# Mutations in a minibinder designed against endoribonuclease YbeY

The starting design is an 80-residue minibinder directed at endoribonuclease YbeY from Candidatus Mycoplasma haemohominis.

Target sequence: MDNYLERIFLIFLNRFNLINRKLFVEIGIFEADVIRKLNKRYRGKDLETDVLSFPMEPQSGEKLLGAVYFCYSIIENKYEDVLFGFCFLFAHSLLHLIGYEHNEEMFSIQDEIIREVFE

Starting binder sequence: MAELEALRNPAYPLLRPVDENGSGDGPKVYFTDTADWTPREAAVHILRVYAAANGEPFSEDDDELEDKLAELFRRARAAQ

Here is the predicted structure of the unmutated complex.
């Protein structure tokens, strides 16, 4: 899995001409009850989600683009292929980290990245 | 062990480099071991990473922490 996520990050960076920047991203995996409690307490939503992303705006030096936290159990239940599920959601999250909202352009780019990583 | 620790970014002490991207100069994916974290440990971690990314001081004072977490999670994005 780590190899695929690294490749997606590189494809993403190339797609946006960011490969020459010193960018990095954090990935973590939370249990479903952890994500649900965070959503309930801090987002006012008593629900689980498959991924939760936090855009960052670093001031200097190496630049943390953001953090992406997956819920393994939801991904496992939602996707027949768990590896594809993680890759699909990671590409989606990276686009959010640079300011994309849900629209046709975002989904088209997400699909482009996914097609390239599985090529 | 000491070599992997030396690759850690000191501004983000909880982030762990991915082996395949061990170069210090290139783009990196960092994986954080979150096994067995409580919701509070997860929240504190996310805020600590955010504070480091923005060059802000980090405080564990309960009232200040809750206000900052509410703001941080308001920015969060989900797949839906």
């Amino acid at each position: 899995m780590d190899n695929y996520l690294e490749r997606i990050f590189l494809i993403f960076l190339n797609r946006f001409n960011l490969i020459n920047r010193k960018l990095f991203v954090e990935i973590g995996i939370f249990e479903a009850d952890v994500i649900r409690k965070l959503n309930k307490r801090y987002r006012g939503k008593d629900l689980e989600t498959d991924v939760l992303s936090f855009p960052m705006e670093p001031q200097s030096g190496e630049k943390l683009l953001g953090a992406v936290y997956f819920c393994y159990s939801i991904i496992e239940n939602k996707y027949e292929d768990v590896l594809f599920g993680f890759c699909f959601l990671f590409a989606h999250s990276l686009l959010h980290l640079i300011g994309y909202e849900h629209n046709e352009e975002m989904f088209s780019i997400q699909d482009e990245i996914i097609r390239e990583v599985f090529e | 062990m000491a070599e992997l620790e030396a690759l850690r970014n000191p501004a983000y002490p909880l982030l762990r480099p991915v082996d395949e991207n061990g170069s210090g100069d290139g783009p990196k994916v960092y994986f954080t071991d979150t096994a067995d974290w409580t919701p509070r440990e997860a929240a504190v971690h996310i805020l600590r990473v955010y504070a480091a990314a923005n060059g802000e001081p980090f405080s564990e004072d309960d009232d200040e922490l809750e206000d900052k977490l509410a703001e941080l999670f308001r920015r969060a994005r989900a797949a839906q």

All structures and binding outcomes here are computed predictions, unsupported by any affinity measurement.

The binder's strand, Lys28 to Thr32, pairs through backbone hydrogen bonds with target Leu23, Val25 and Ile27. Its second helix lies across target Glu26, Phe30, Phe54 and Met56. Its third helix meets target Leu38, Arg41, Tyr42 and Phe54, and the following loop reaches target Ser53, His96 and Glu101.

Each mutant is made from, and compared with, the best binder so far, called the reference.

## 1. D25S and Y30W

Binder Asp25 grazes target Lys22, while Tyr30 rests on target Phe24 and pairs with the target strand. Together the mutations leave predicted binding about the same, and the reference stays.

Ser25 makes no lasting contact, and Trp30 keeps the tyrosine's interactions. Another aromatic ring can apparently cover target Phe24 without disturbing the backbone pairing.

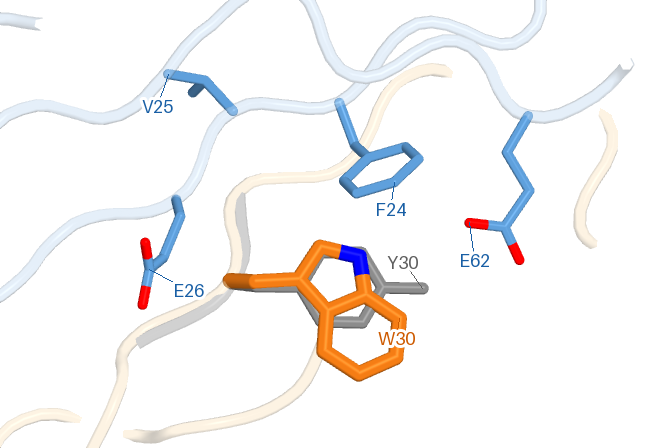
Y30W beside target Phe24, Val25 and Glu26, with the old side chain gray, the new one orange and target residues blue. These views use one predicted model apiece and draw its polar contacts as dashes; the description keeps to bonds found in a majority of the models.

## 2. L72F and F73Y

Both binder residues touch target Phe54, and Phe73 also meets target Leu38, Tyr42, Arg43 and Leu52. The variant is predicted to bind far less tightly than the reference and is dropped.

No reliable binding arrangement emerges. A bulkier residue at 72 or an added hydroxyl at 73 may crowd this largely nonpolar patch.

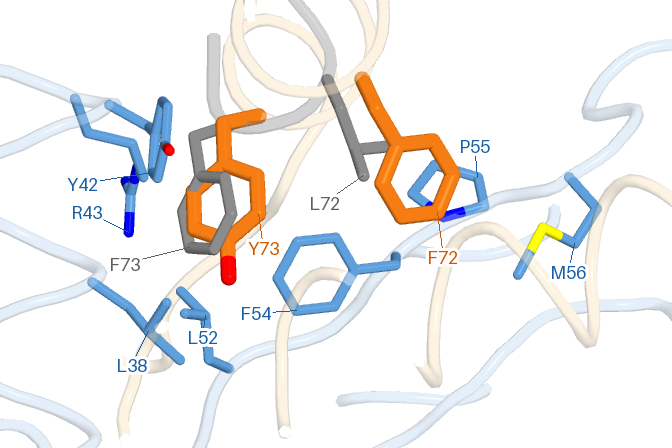
L72F and F73Y near target Leu38, Tyr42 and Phe54.

## 3. M1Q and V49L

Binder Met1 has no stable target contact, and Val49, in the second helix, only brushes target Glu26, Met56 and Leu64. As modeled, the pair enhances binding, and this mutant becomes the reference.

Gln1 stays out of contact, whereas Leu49 sits firmly against all three residues. Its extra carbon probably closes a gap, making V49L the likelier contributor, although it is not tested alone.

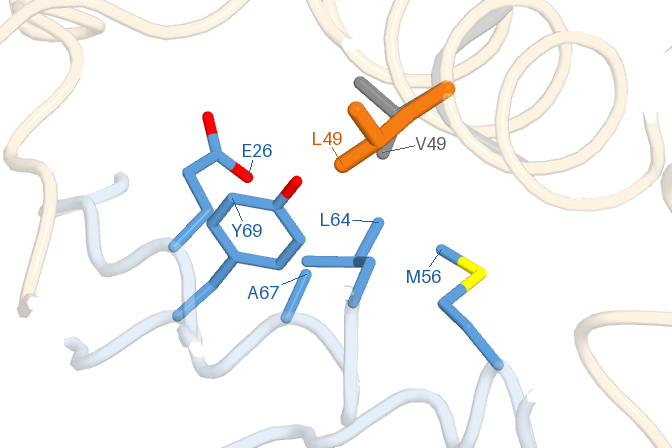
V49L among target Glu26, Met56 and Leu64.

## 4. P39L and E66D

Binder Pro39, in the second helix, touches target Val34, Lys37 and Leu38. Glu66, in the third, forms a salt bridge with target Arg41 and a hydrogen bond with target Tyr42. The predicted effect on binding is negative, so neither mutation is kept.

Leu39 loses target Val34, and the shorter Asp66 reaches neither former partner. Either loss could matter, and replacing proline may also change the local backbone.

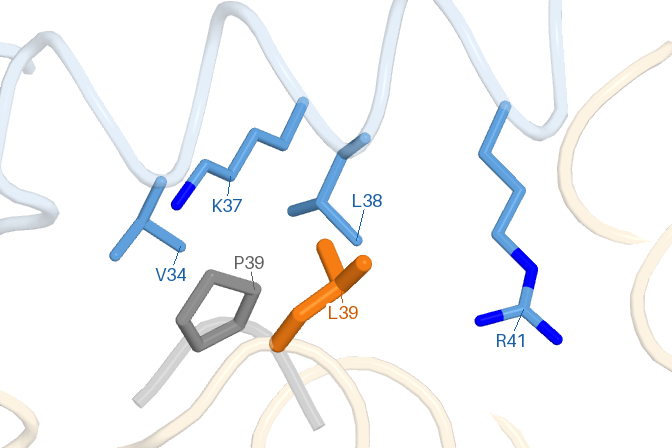
P39L beside target Val34, Lys37 and Leu38.

## 5. Y30M and A35L

Binder Tyr30 covers target Phe24 from the paired strand, while Ala35 occupies a loop without steady target contact. The predicted verdict is much worse, and the reference stands.

The complex cannot be modeled with confidence. Since tryptophan is tolerated at 30, the strand may need an aromatic ring there, but Leu35 could also be responsible.

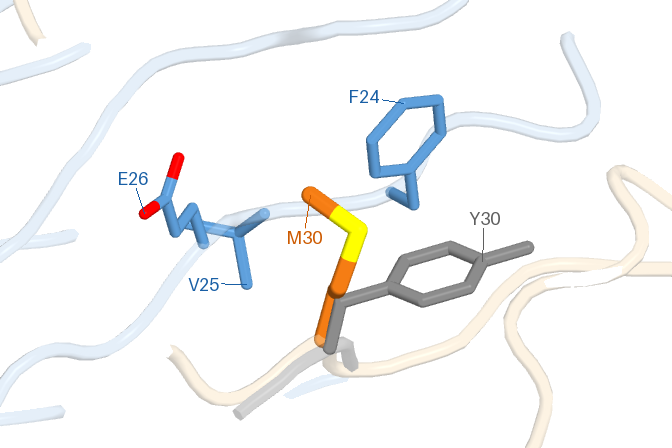
Y30M near target Phe24, Val25 and Glu26.

## 6. E66G and A78K

Binder Glu66 bonds to target Arg41 and Tyr42, and Ala78, in the terminal loop, touches target Thr49. According to the model, these mutations likely have little effect on binding. The reference is unchanged.

Gly66 loses both bonds. Lys78 keeps target Thr49 and gains a backbone hydrogen bond to target His96, but brings its positive charge near target Arg43 and Lys45. Unless gains and losses cancel, the salt bridge looks dispensable, which shifts suspicion in mutant 4 toward P39L.

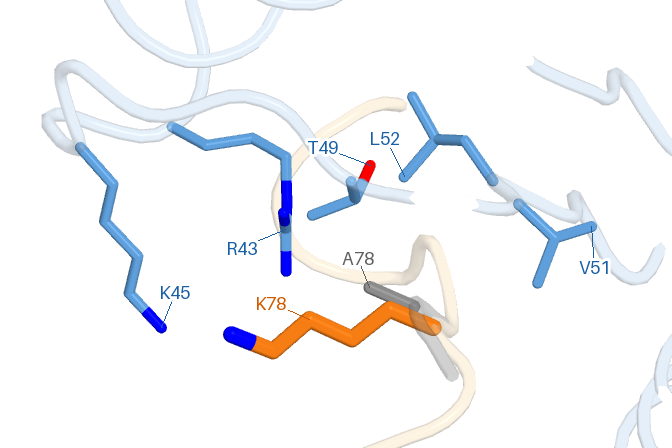
A78K near target Arg43, Lys45 and Thr49.

## 7. A35Q and F73M

Binder Ala35 makes no persistent contact, while Phe73 nestles among target Leu38, Tyr42, Arg43 and Phe54. The mutations weaken predicted binding and are discarded.

Gln35 remains unengaged and Met73 touches the same four residues, although binder Phe31 and Arg77 each lose an interaction. A flexible methionine may fill this site less well than a flat, rigid ring.

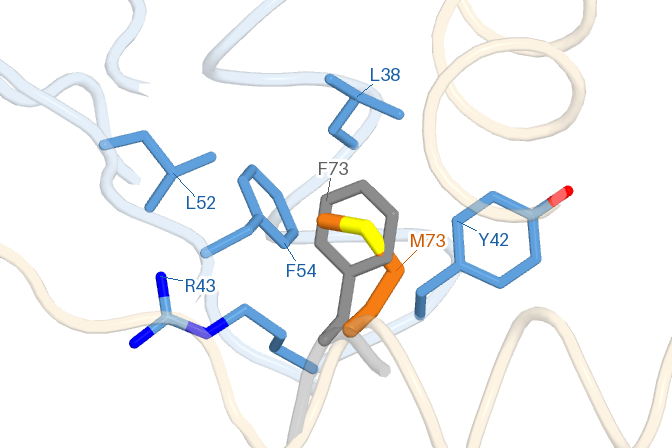
F73M among target Leu38, Tyr42, Arg43 and Phe54.

## 8. T34V and L49V

Binder Thr34, just beyond the strand, hydrogen-bonds to the backbone of target Ile29 and touches target Phe30. Leu49 contacts target Glu26, Met56 and Leu64. The modeled complex is less tight than the reference, which is retained.

Val34 touches target Phe30 and Tyr69 but has no hydroxyl for the hydrogen bond. Val49 only skims target Glu26 and Leu64. Both changes plausibly contribute.

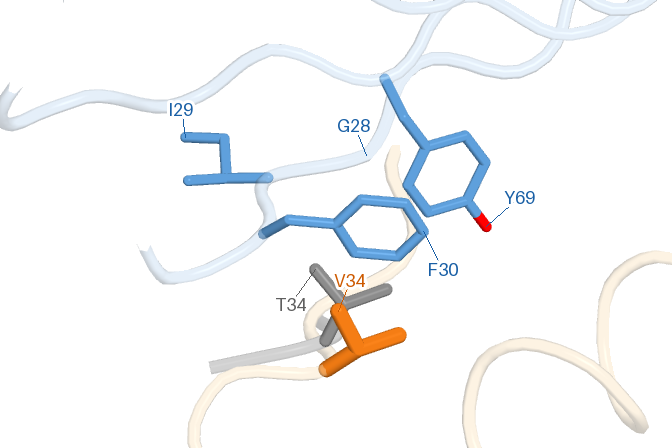
T34V beside target Ile29, Phe30 and Tyr69.

## 9. I46K and L69M

Binder Ile46, in the second helix, lies against target Phe54 and Tyr69. Binder Leu69, in the third, meets target Tyr42. Modeling suggests severely impaired binding, and the mutant is set aside.

Its position on the target is uncertain. Burying lysine's charge against aromatic rings is probably costlier than the conservative change at 69.

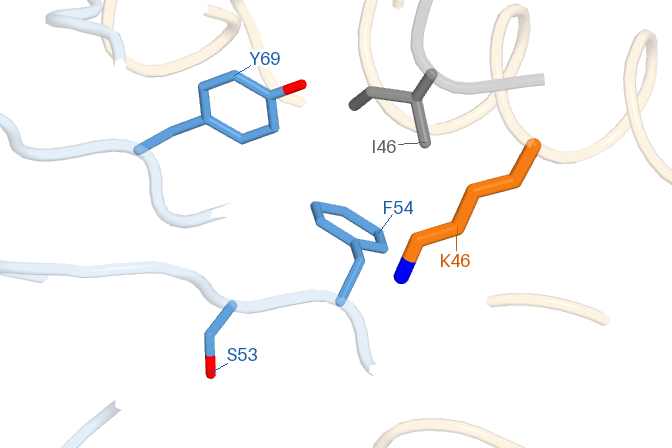
I46K overlaid on the reference pose, near target Ser53, Phe54 and Tyr69.

## 10. K28G and R77K

Binder Lys28 makes backbone hydrogen bonds with target Leu23 and Val25. Arg77, in the terminal loop, bonds to target Ser53 and touches target His96. The computed effect on binding is positive, and this mutant becomes the reference.

Gly28 preserves the strand pairing. Lys77 keeps the backbone pairing with target Ser53 and the contact with target His96, and forms a salt bridge with target Glu101. Binder Leu7 also gains target Phe86, while Tyr12 and Leu15 lose contacts. Arginine makes the same salt bridge in the starting design, so that bond alone is unlikely to explain the gain.

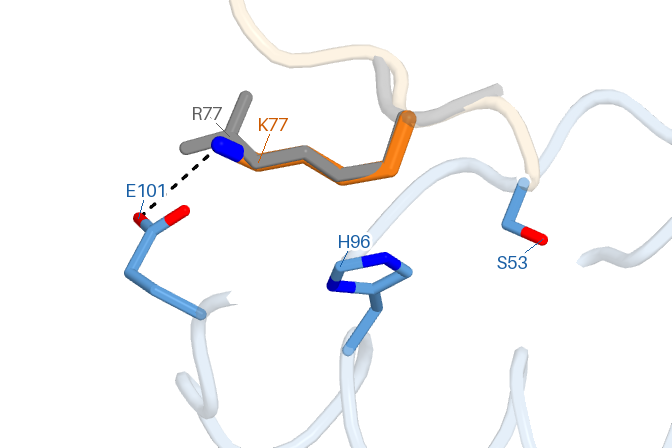
R77K beside target Ser53, His96 and Glu101.

## 11. L49V and K77R

Binder Leu49 contacts target Met56 and Leu64, and Lys77 engages target Ser53, His96 and Glu101. Restoring both starting residues is predicted to be far worse, so leucine and lysine stay.

Arg77 keeps all of lysine's interactions, but Val49 makes only glancing contacts. Together with mutants 3 and 8, this suggests that valine is too short, although the contacts do not fully explain so large a drop.

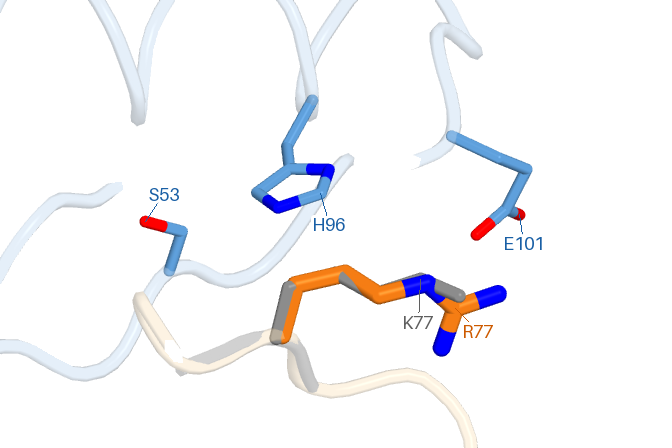
K77R beside target Ser53, His96 and Glu101.

## 12. F73Y and A78S

Binder Phe73 sits among target Leu38, Tyr42, Arg43 and Phe54, and Ala78 touches target Thr49. The model indicates that these mutations likely diminish binding greatly. Neither is carried forward.

Both new residues keep those neighbors, and Ser78 adds a backbone hydrogen bond to target His96, so their contacts do not explain the outcome. Tyrosine also features in mutant 2, and its hydroxyl may be costly to bury.

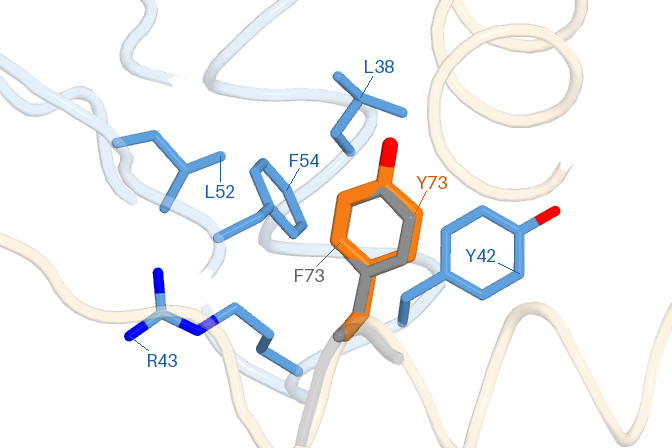
F73Y among target Leu38, Tyr42, Arg43 and Phe54.

## 13. V29G and F73L

Binder Val29 projects from the strand toward target Glu6, Phe9, Val25, Ile27 and Phe90. Phe73 occupies its site beside target Tyr42 and Phe54. Predicted binding is much poorer, and the reference holds.

Gly29 merely grazes target Phe24 and Val25, and Leu73 loses target Arg43. Glycine probably leaves a hydrophobic cavity and loosens the strand, though the smaller residue at 73 may share the cost.

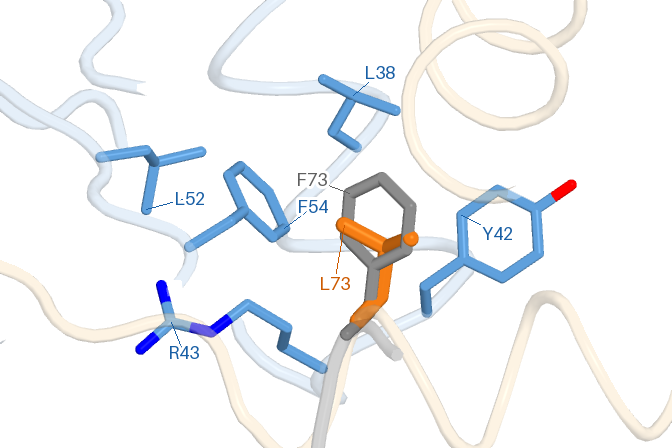
F73L among target Leu38, Tyr42, Arg43 and Phe54.

## 14. H45R and F73L

Binder His45, in the second helix, lies against target Glu26 and hydrogen-bonds to it. Phe73 spans target Leu38, Tyr42, Arg43 and Phe54. This complex is expected to be far weaker than the reference and is not retained.

Arg45 forms a salt bridge with target Glu26, but Leu73 keeps only target Tyr42 and Phe54. Binder Ile46 and Leu72 also lose aromatic partners. The new charge pair apparently cannot offset looser packing, and may itself be unhelpful.

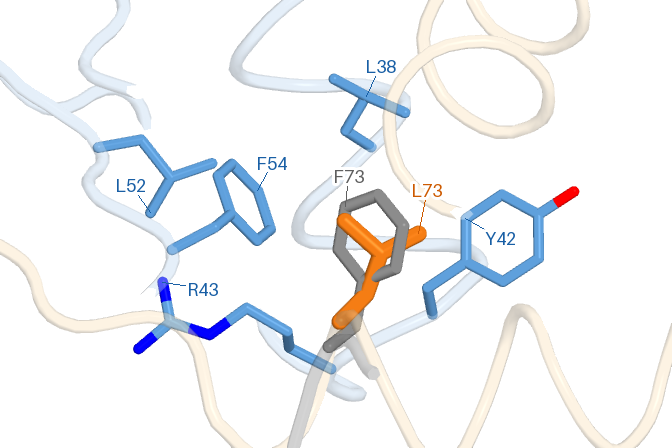
F73L near target Leu38, Tyr42, Leu52 and Phe54.

## 15. F73L and A76I

Binder Phe73 and Ala76 both touch target Phe54. The first also meets target Leu38, Tyr42 and Arg43, and the second target Leu52. In the model, the pair sharply impairs binding, so the reference stays.

Leu73 retains only target Tyr42, and Ile76 only target Phe54. Extra bulk in the neighboring loop does not seem to replace the ring and may push the helix away.

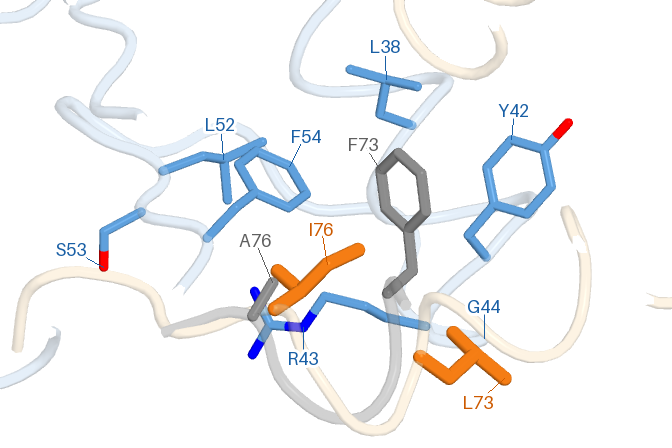
F73L and A76I near target Tyr42, Leu52 and Phe54.

## 16. P27T and I46D

Binder Pro27, just before the strand, touches target Leu10. Ile46 meets target Phe30, Phe54 and Tyr69. The predicted effect is strongly negative, and both mutations are dropped.

The binder adopts a different pose, with Thr27 against target Lys22 and Asp46 bonding to target Arg41 and Tyr42. Considered with mutant 9, this suggests that the aromatic patch disfavors either charge at 46.

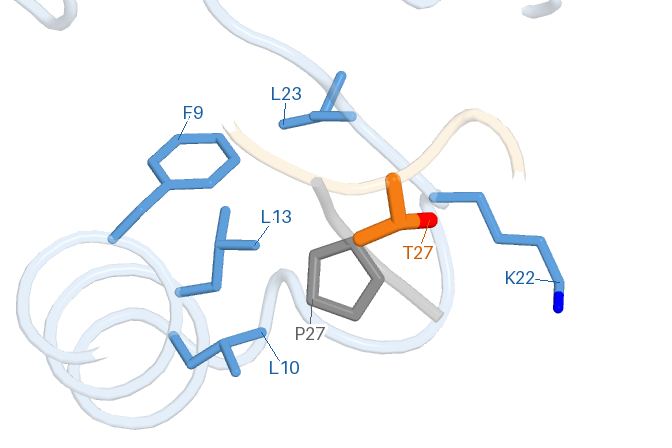
P27T near target Leu10, Lys22 and Leu23.

## 17. G28F and A43V

Binder Gly28 pairs with the backbone of target Leu23 and Val25, and Ala43, in the second helix, touches target Tyr42. The computed outcome is far worse, leaving the reference in place.

Phe28 keeps the pairing and adds target Phe24, while Val43 still touches target Tyr42. Binder Pro39 and Asn54, however, lose their links to target Leu38 and Met56, respectively. The added bulk may displace the helix, but the contacts do not identify which mutation matters.

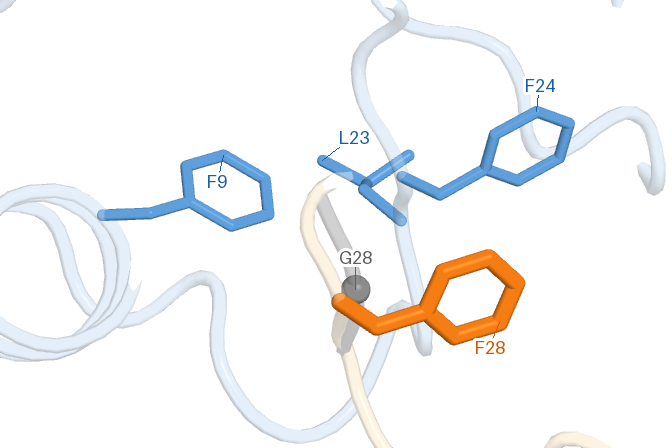
G28F beside target Phe9, Leu23 and Phe24.

## The final design and what the target favors

The best design is mutant 10, carrying M1Q, K28G, V49L and R77K. It is predicted to bind far better than the starting design, with a confidently modeled interface.

Final binder sequence: QAELEALRNPAYPLLRPVDENGSGDGPGVYFTDTADWTPREAAVHILRLYAAANGEPFSEDDDELEDKLAELFRRAKAAQ

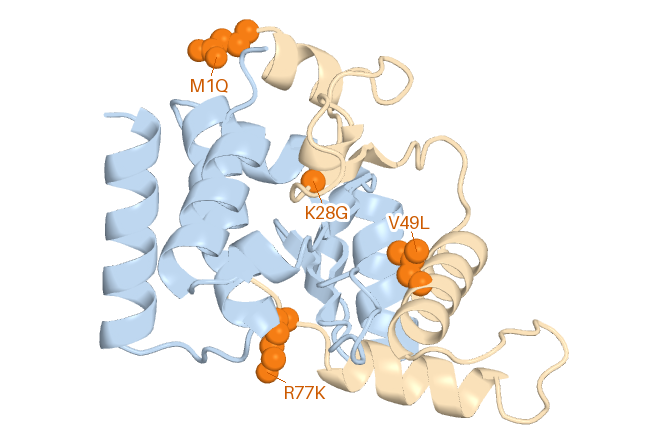
The final complex, with the target pale blue, the binder pale orange and side chains that differ from the start as orange spheres.

Because every mutant carries two mutations, preferences at single positions are inferences. The predictions favor a binder strand paired with target Leu23 to Ile27, with hydrophobic Val29, an aromatic residue at 30 over target Phe24, and Thr34 bonding to the backbone of target Ile29.

On the binder's helices, they favor Ile46 against target Phe30, Phe54 and Tyr69, and Leu49 long enough to reach target Met56 and Leu64. Phe73, among target Leu38, Tyr42, Arg43 and Phe54, shows the most consistent preference: every mutant with tyrosine, methionine or leucine there has weaker predicted binding. The best design also has small residues at 28, 43 and 76, proline at 39, and Lys77 near target Glu101.

The predictions argue against charge at 46, smaller side chains at 29 or 49, and added bulk at close contacts. Binder positions 25, 66 and 78 appear more forgiving, and a new salt bridge does not appear to compensate for lost hydrophobic packing.